# Stepwise changes to a nanobody against FliJ

The target is the flagellar FliJ protein from Nitrosomonadaceae.

Target sequence: MNPTVQSPKTIADHEALARRYENEAKIMLAKIQEQKILLEKYDEESNRYGQEAEKGIFNTHRLRGDDENYFFAKRAKDNKLKSQALIRSYEKLAEEIMSRAALHWKVVTESK

Starting nanobody, numbered sequentially along the chain: QVQLVESGGGLVRPGGSLRLSCAASGSISSINAMGWYRQAPGKQRELVARILSGGLTYYADSVKGRFTISRDNAKNAVYLQMNSLKPEDTAVYYCNADDEDDPLVEYWGQGTQVTVSS

Predicted starting complex, target first:
Amino acid sequence: MNPTVQSPKTIADHEALARRYENEAKIMLAKIQEQKILLEKYDEESNRYGQEAEKGIFNTHRLRGDDENYFFAKRAKDNKLKSQALIRSYEKLAEEIMSRAALHWKVVTESK
Amino acid sequence: QVQLVESGGGLVRPGGSLRLSCAASGSISSINAMGWYRQAPGKQRELVARILSGGLTYYADSVKGRFTISRDNAKNAVYLQMNSLKPEDTAVYYCNADDEDDPLVEYWGQGTQVTVSS
């Protein structure tokens, strides 16, 4: 058939590329799931340390907002935002990769 | 060895709905992606919809917005909800699955007839 550099030439080549893109999209989905687990953890930490920081402010009426609980609550919130941004990036990439897979599946389907 | 059994085909008027089901049995621990193909008389078989084990989906342009693929991993089943059916959707619908460890190993159902007619 056609031994060209990186271009699909046969139905088998298109099928292989479609499946390769699907595997790449599955990797992005795994990364999304990892970040969702972290997001849930950060959300719980933000709520817990935020409540403890408010108790400290009420009890002392001082600039204890710099104490451990305030620091940990802020860090958890910042990490939550980072995880959300990563999820959006991985979702966009997964959609682009699946669109590439679909183009190759169209060629395979039309020849079956 | 994996066996796929389709059900839910039939005769329906234009604008109607059908839900196709496909259940896998046998050595099912390794199923990766599942999907639906269709073939009308005198036409090439075409991919209708495909769903990966992780839930990612895609659809043929001709069915987007009308068909929805879904999967029940606990039952190793795939479903195709077909709404707003048109005469052009008339075909034999085949369930397909591939192996998690070797995607070149495919399994096919016997097919179920869908007829959309006045």

All structures and binding effects described here are computed and, however plausible, remain unmeasured predictions.

## Step 1: L104D

With L104D in CDR3, predicted affinity rises over the starting design, and the variant becomes the running best. The starting nanobody cannot be placed reliably on the target, whereas this one can. D104 itself makes no lasting contact, so any benefit from replacing a hydrophobic side chain with an acidic one is presumably indirect.

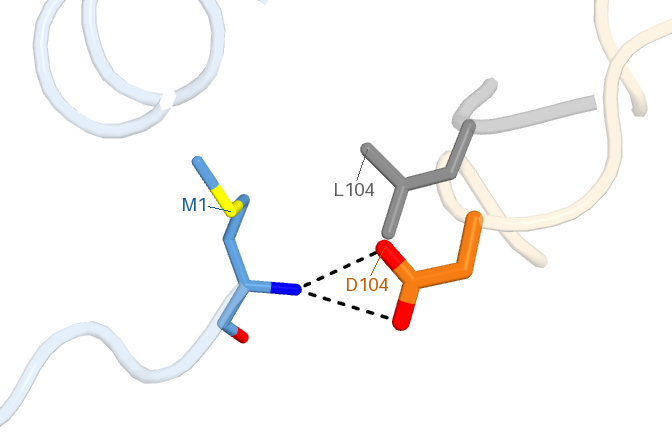
L104D is shown near target M1, with the old side chain in gray, the new one in orange and target residues in blue. Throughout, dashed lines are the polar contacts of just the one model drawn; only those that persist from model to model count as bonds in the text.

## Step 2: E100R

The CDR3 change E100R is expected to hurt binding and is dropped. E100 has no persistent partner on the target, yet with arginine the binding mode becomes uncertain. Charge reversal may be unfavorable in a loop that binds around target R19, but no lost contact accounts for the result.

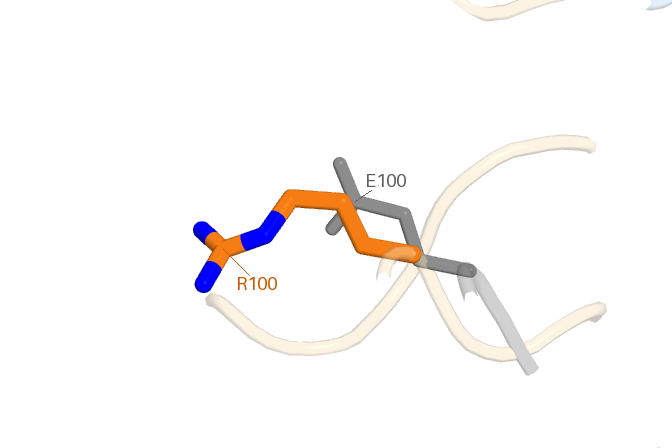
E100R is shown with no target residue close enough to be drawn.

## Step 3: L52F

L52F, in CDR2, is predicted to bind far more weakly and is discarded. The leucine rests against target E22, K26 and M98, whose side chains all offer nonpolar carbon to pack on. Phenylalanine leaves no dependable pose, suggesting that a rigid, larger ring fits this space poorly even though it is hydrophobic.

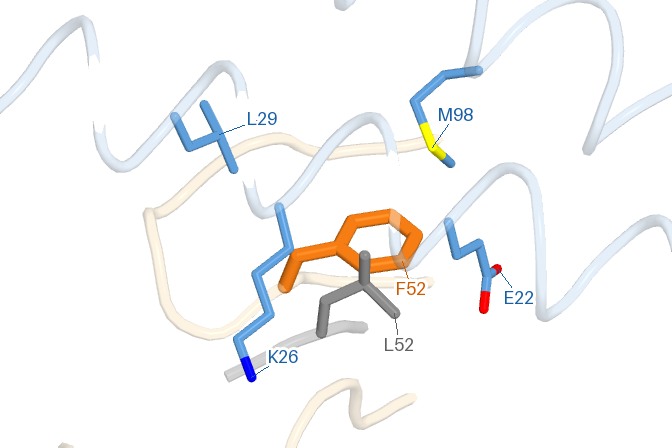
L52F is shown with target E22, K26, L29 and M98.

## Step 4: L56M, Y58G and P103F

Together, L56M and Y58G in CDR2 and P103F in CDR3 score far below the running best, and none is kept. Beforehand, L56 covers target A25, L29 and M98, Y58 lies on target A102 and W105, and P103 touches target R19 while hydrogen-bonding to it through the backbone. The variant has no well-defined placement. Removing the side chain at 58 could be costly, but the three effects cannot be separated.

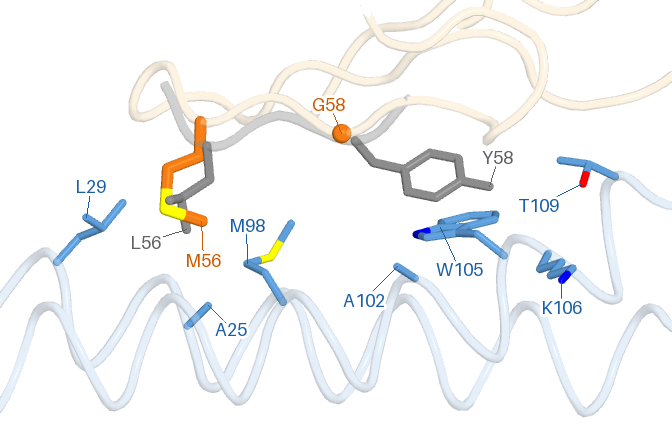
L56M and Y58G, with the variant laid onto the earlier pose, are shown with target A25, L29, M98, A102, W105, K106 and T109.

## Step 5: Y58I

Y58I alone is expected to enhance affinity and joins L104D in the running best. Isoleucine retains the tyrosine's contacts with target A102 and W105 and adds target M98 and A101. Alanines leave room on a helix surface, and a compact aliphatic side chain probably settles into it better than a flat phenolic ring.

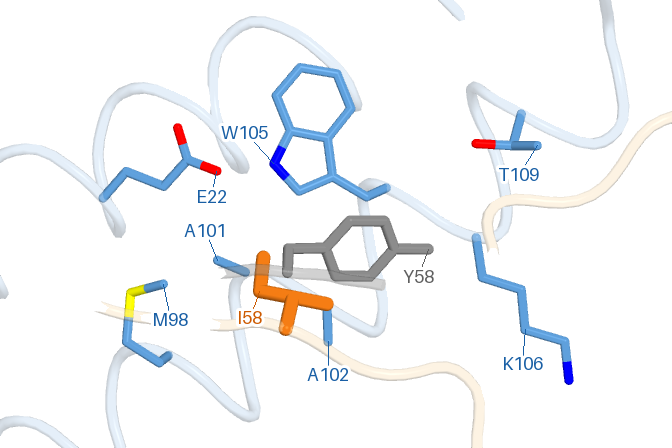
Y58I is shown with target E22, M98, A101, A102, W105, K106 and T109.

## Step 6: N32I, L56F and I58Q

Predicted affinity falls steeply when N32I in CDR1 is combined with L56F and I58Q in CDR2, so the set is rejected. N32 gives up a side chain that hydrogen-bonds to target K26, a ring replaces the leucine on target A25, L29 and M98, and a polar amide replaces the isoleucine beside target A101 and A102. No reliable complex emerges. Disturbed hydrophobic packing is a plausible cause, though no single change can be blamed.

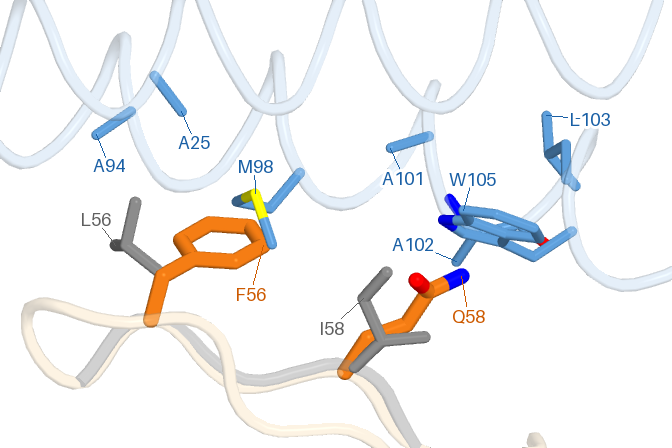
L56F and I58Q, with the variant laid onto the earlier pose, are shown with target A25, A94, M98, A101, A102, L103 and W105.

## Step 7: I58Y, V105E and E106D

The reversion I58Y, with V105E and E106D in CDR3, is expected to reduce affinity and is not retained. Tyrosine again misses target M98 and A101, consistent with step 5. The shorter D106 loses the salt bridge from E106 to target K112, although it also escapes the like charge of target E15. Binder position 105 has no stable contact in either form. The losses at 58 and 106 may both contribute.

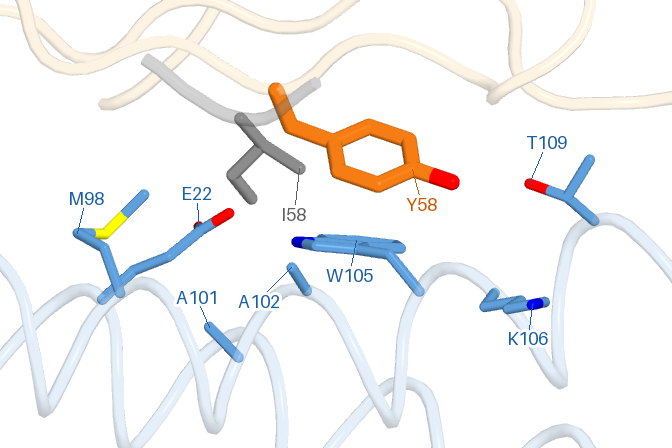
I58Y is shown with target E22, M98, A101, A102, W105, K106 and T109.

## Step 8: P103A

P103A leaves predicted affinity about level, so the running best keeps its proline. Alanine still touches target R19, but the backbone hydrogen bond disappears. Neither that bond nor the proline ring appears essential to this part of CDR3.

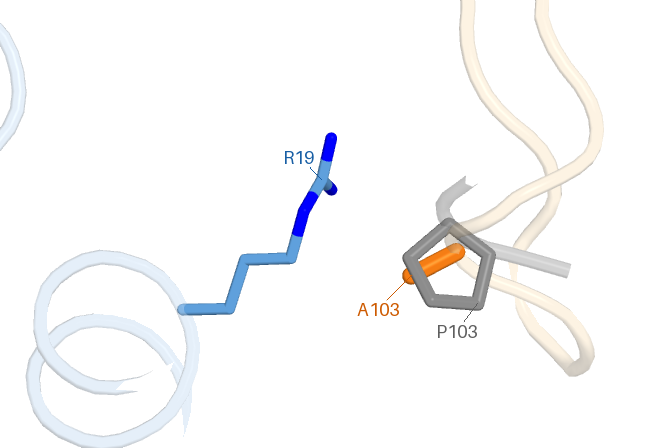
P103A is shown with target R19.

## Step 9: N32H

N32H scores about the same as the running best and is not adopted. Histidine preserves the hydrogen bond to target K26, adds one to target E22 and packs against target R19 and K26. Binder S53 also gains a hydrogen bond to K26. These additions may bring little because exposed polar groups must give up water to pair with each other.

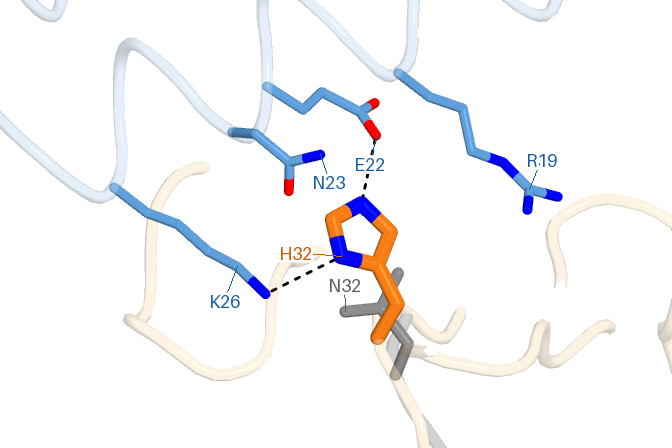
N32H is shown with target R19, E22, N23 and K26.

## Step 10: D98E

The CDR3 variant D98E is predicted to bind more tightly and becomes the running best. Both acids form a salt bridge with target R19, so the longer glutamate may simply reach it more comfortably. Other contacts shift too: binder L56 now meets target K26, N32 loses its hydrogen bond to that lysine, and E106 no longer sits close to target E15. The gain could partly reflect this resettling.

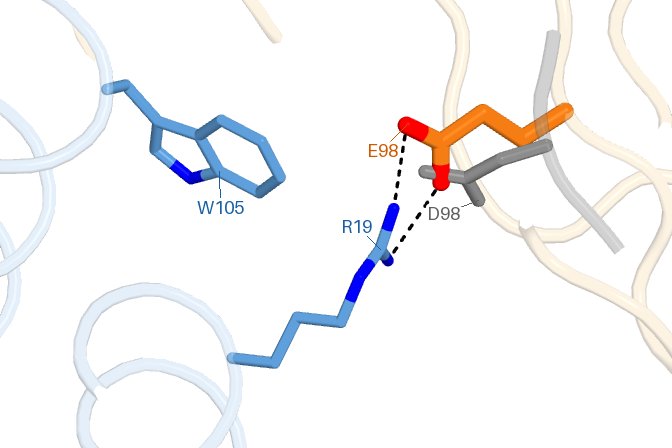
D98E is shown with target R19 and W105.

## Step 11: N32W, I58L and P103Y

Combining N32W, I58L and P103Y makes no clear difference to predicted affinity, and the running best stands. Where N32 only grazes target K26, tryptophan packs against it and hydrogen-bonds to target E22. L58 matches the isoleucine's current contacts with target M98, A101 and A102, and Y103 stays on target R19. Binder S53 gains a hydrogen bond to K26, while D104 leaves the vicinity of target E15, a like charge. All three substitutions seem tolerated, although opposing effects could cancel.

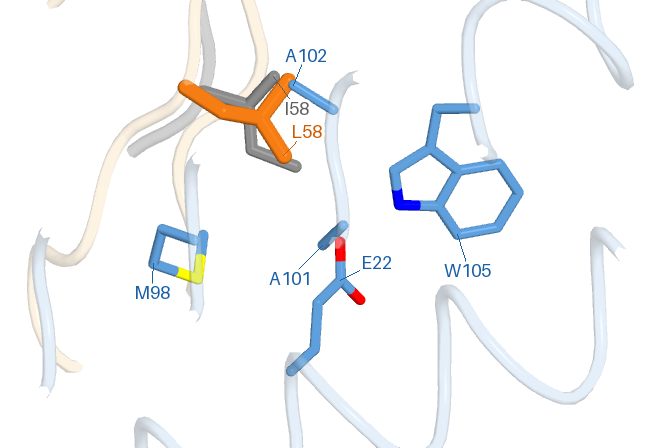
I58L is shown with target E22, M98, A101, A102 and W105.

## Step 12: I31D

With I31D in CDR1, predicted affinity falls, and isoleucine is retained. Neither residue engages the target consistently. Elsewhere, binder E100 gains a salt bridge to target K26 and D104 is no longer near target E15, both apparently favorable. The contacts therefore do not explain the decline; the isoleucine may instead support the loop's shape.

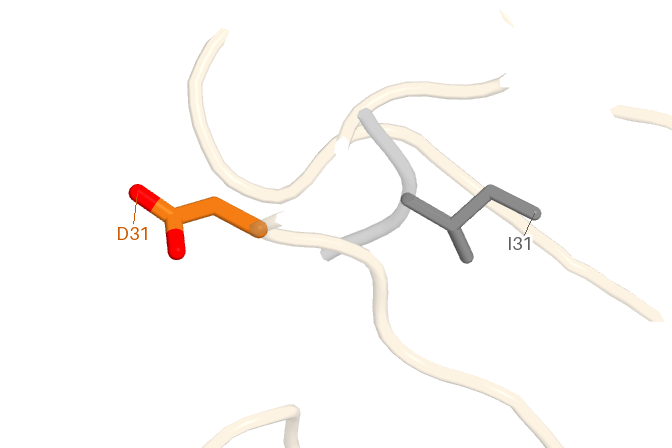
I31D is shown with the old binder laid onto the new pose and no target residue close enough to be drawn.

## Step 13: G54I

G54I in CDR2 is expected neither to help nor to hurt, and is left out. Glycine only brushes target L29, whereas isoleucine packs against both L29 and target K26. Binder L52 meanwhile loses touch with target M98, so the new packing may merely replace the old.

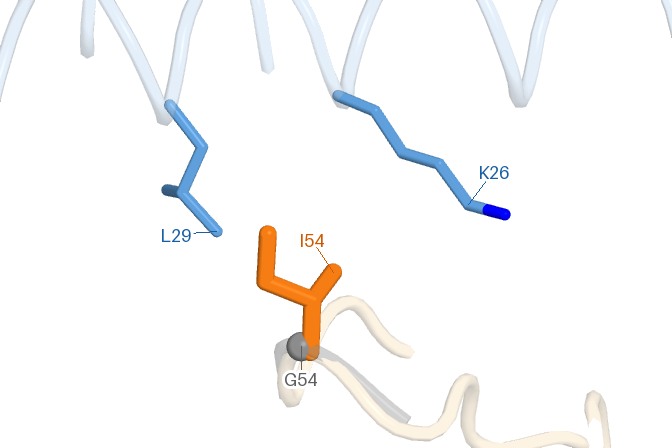
G54I is shown with target K26 and L29.

## Step 14: R50H, L52K and I58V

The CDR2 changes R50H, L52K and I58V are expected to reduce affinity greatly and are all discarded. R50 forms a salt bridge with target E22 and lies against target W105, despite the nearby positive charge of target R19. Histidine is shorter and mostly neutral, lysine brings a charge to the leucine's site beside target K26 and M98, and valine offers less bulk at 58. The model finds no trustworthy pose, and any of the three could be responsible.

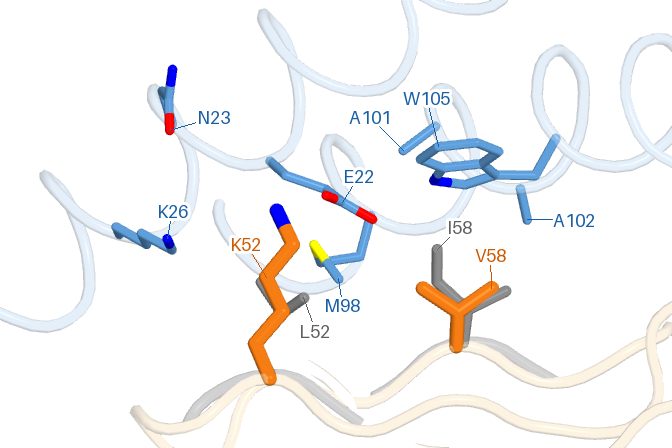
I58V and L52K, with the variant laid onto the earlier pose, are shown with target E22, N23, K26, M98, A101, A102 and W105.

## Step 15: L52E

L52E scores below the running best, which keeps its leucine. The contacts with target E22, K26 and M98 vanish, and the nanobody adopts a different pose in which E52 touches target L93. Alongside the phenylalanine and lysine variants, this suggests that the site needs both the size and the nonpolar character of leucine.

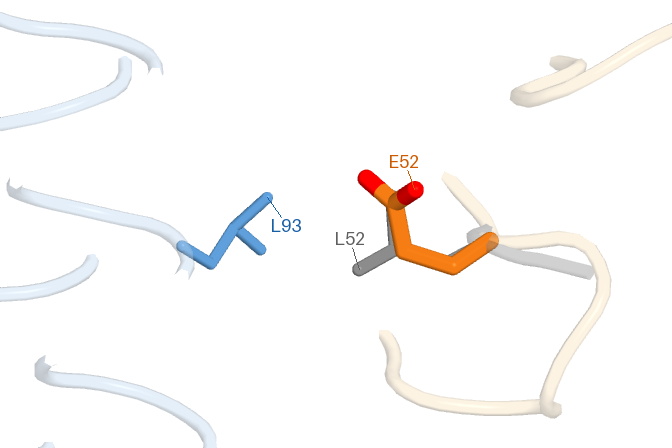
L52E is shown with target L93, with the old binder laid onto the new pose.

## Step 16: N32G, I58M and V105E

N32G, I58M and V105E together are expected to help binding, and all three are carried forward. Methionine keeps target M98, A101 and A102 and also reaches target E22 and W105, as a long, flexible side chain can. G32 gives up a marginal contact with target K26, and binder position 105 remains without a regular partner. The broader packing at 58 is an attractive explanation, but it is not tested alone.

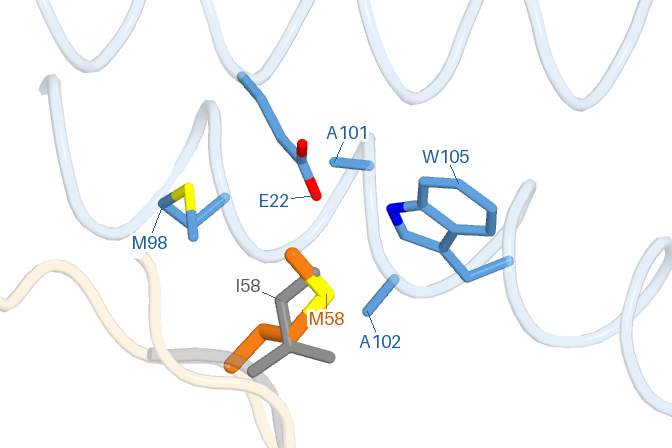
I58M is shown with target E22, M98, A101, A102 and W105.

## The resulting design

The step 16 variant is the best overall, carrying N32G, Y58M, D98E, L104D and V105E relative to the start. It scores far above the starting nanobody, and its interface is predicted with confidence.

Final sequence: QVQLVESGGGLVRPGGSLRLSCAASGSISSIGAMGWYRQAPGKQRELVARILSGGLTMYADSVKGRFTISRDNAKNAVYLQMNSLKPEDTAVYYCNAEDEDDPDEEYWGQGTQVTVSS

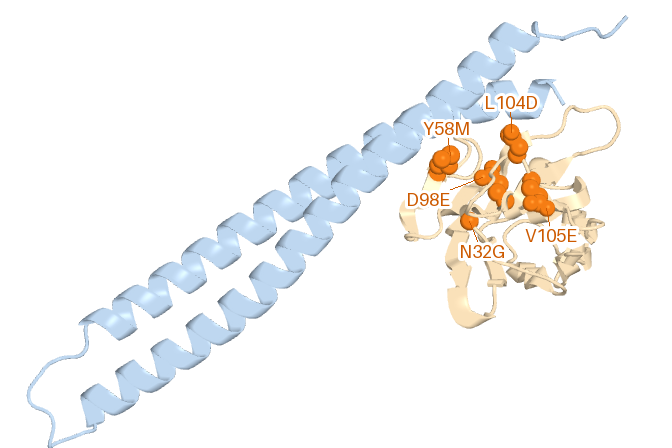
The final complex is shown with the target in pale blue, the binder in pale orange and side chains that differ from the start as orange spheres.

## What the target wants from a binder

The predictions favor aliphatic CDR2 side chains on the target's helical surface. Leucine suits binder position 52, against target E22, K26 and M98. L56 covers target A25, K26, L29 and M98, though its replacements are tested only in combinations. At 58, methionine or isoleucine is preferred over the patch around target M98, A101 and A102, with leucine apparently tolerated.

Salt bridges flank this packing: binder R50 with target E22, E106 with target K112, and E98 with target R19, where glutamate is favored over aspartate. The unaltered framework also takes part. Binder Y37, R45 and L47 pack on target T109, L47 also meets target W105, and Q44 hydrogen-bonds to the backbone of target E110. Aspartate is favored over leucine at binder position 104, despite lying near target E15.

The predictions argue against a ring or a charge at binder position 52, tyrosine at 58, arginine at 100 and aspartate at 31. Larger side chains at 32 and 54 add contacts without a predicted gain, so extra contact alone is a poor guide to improvement.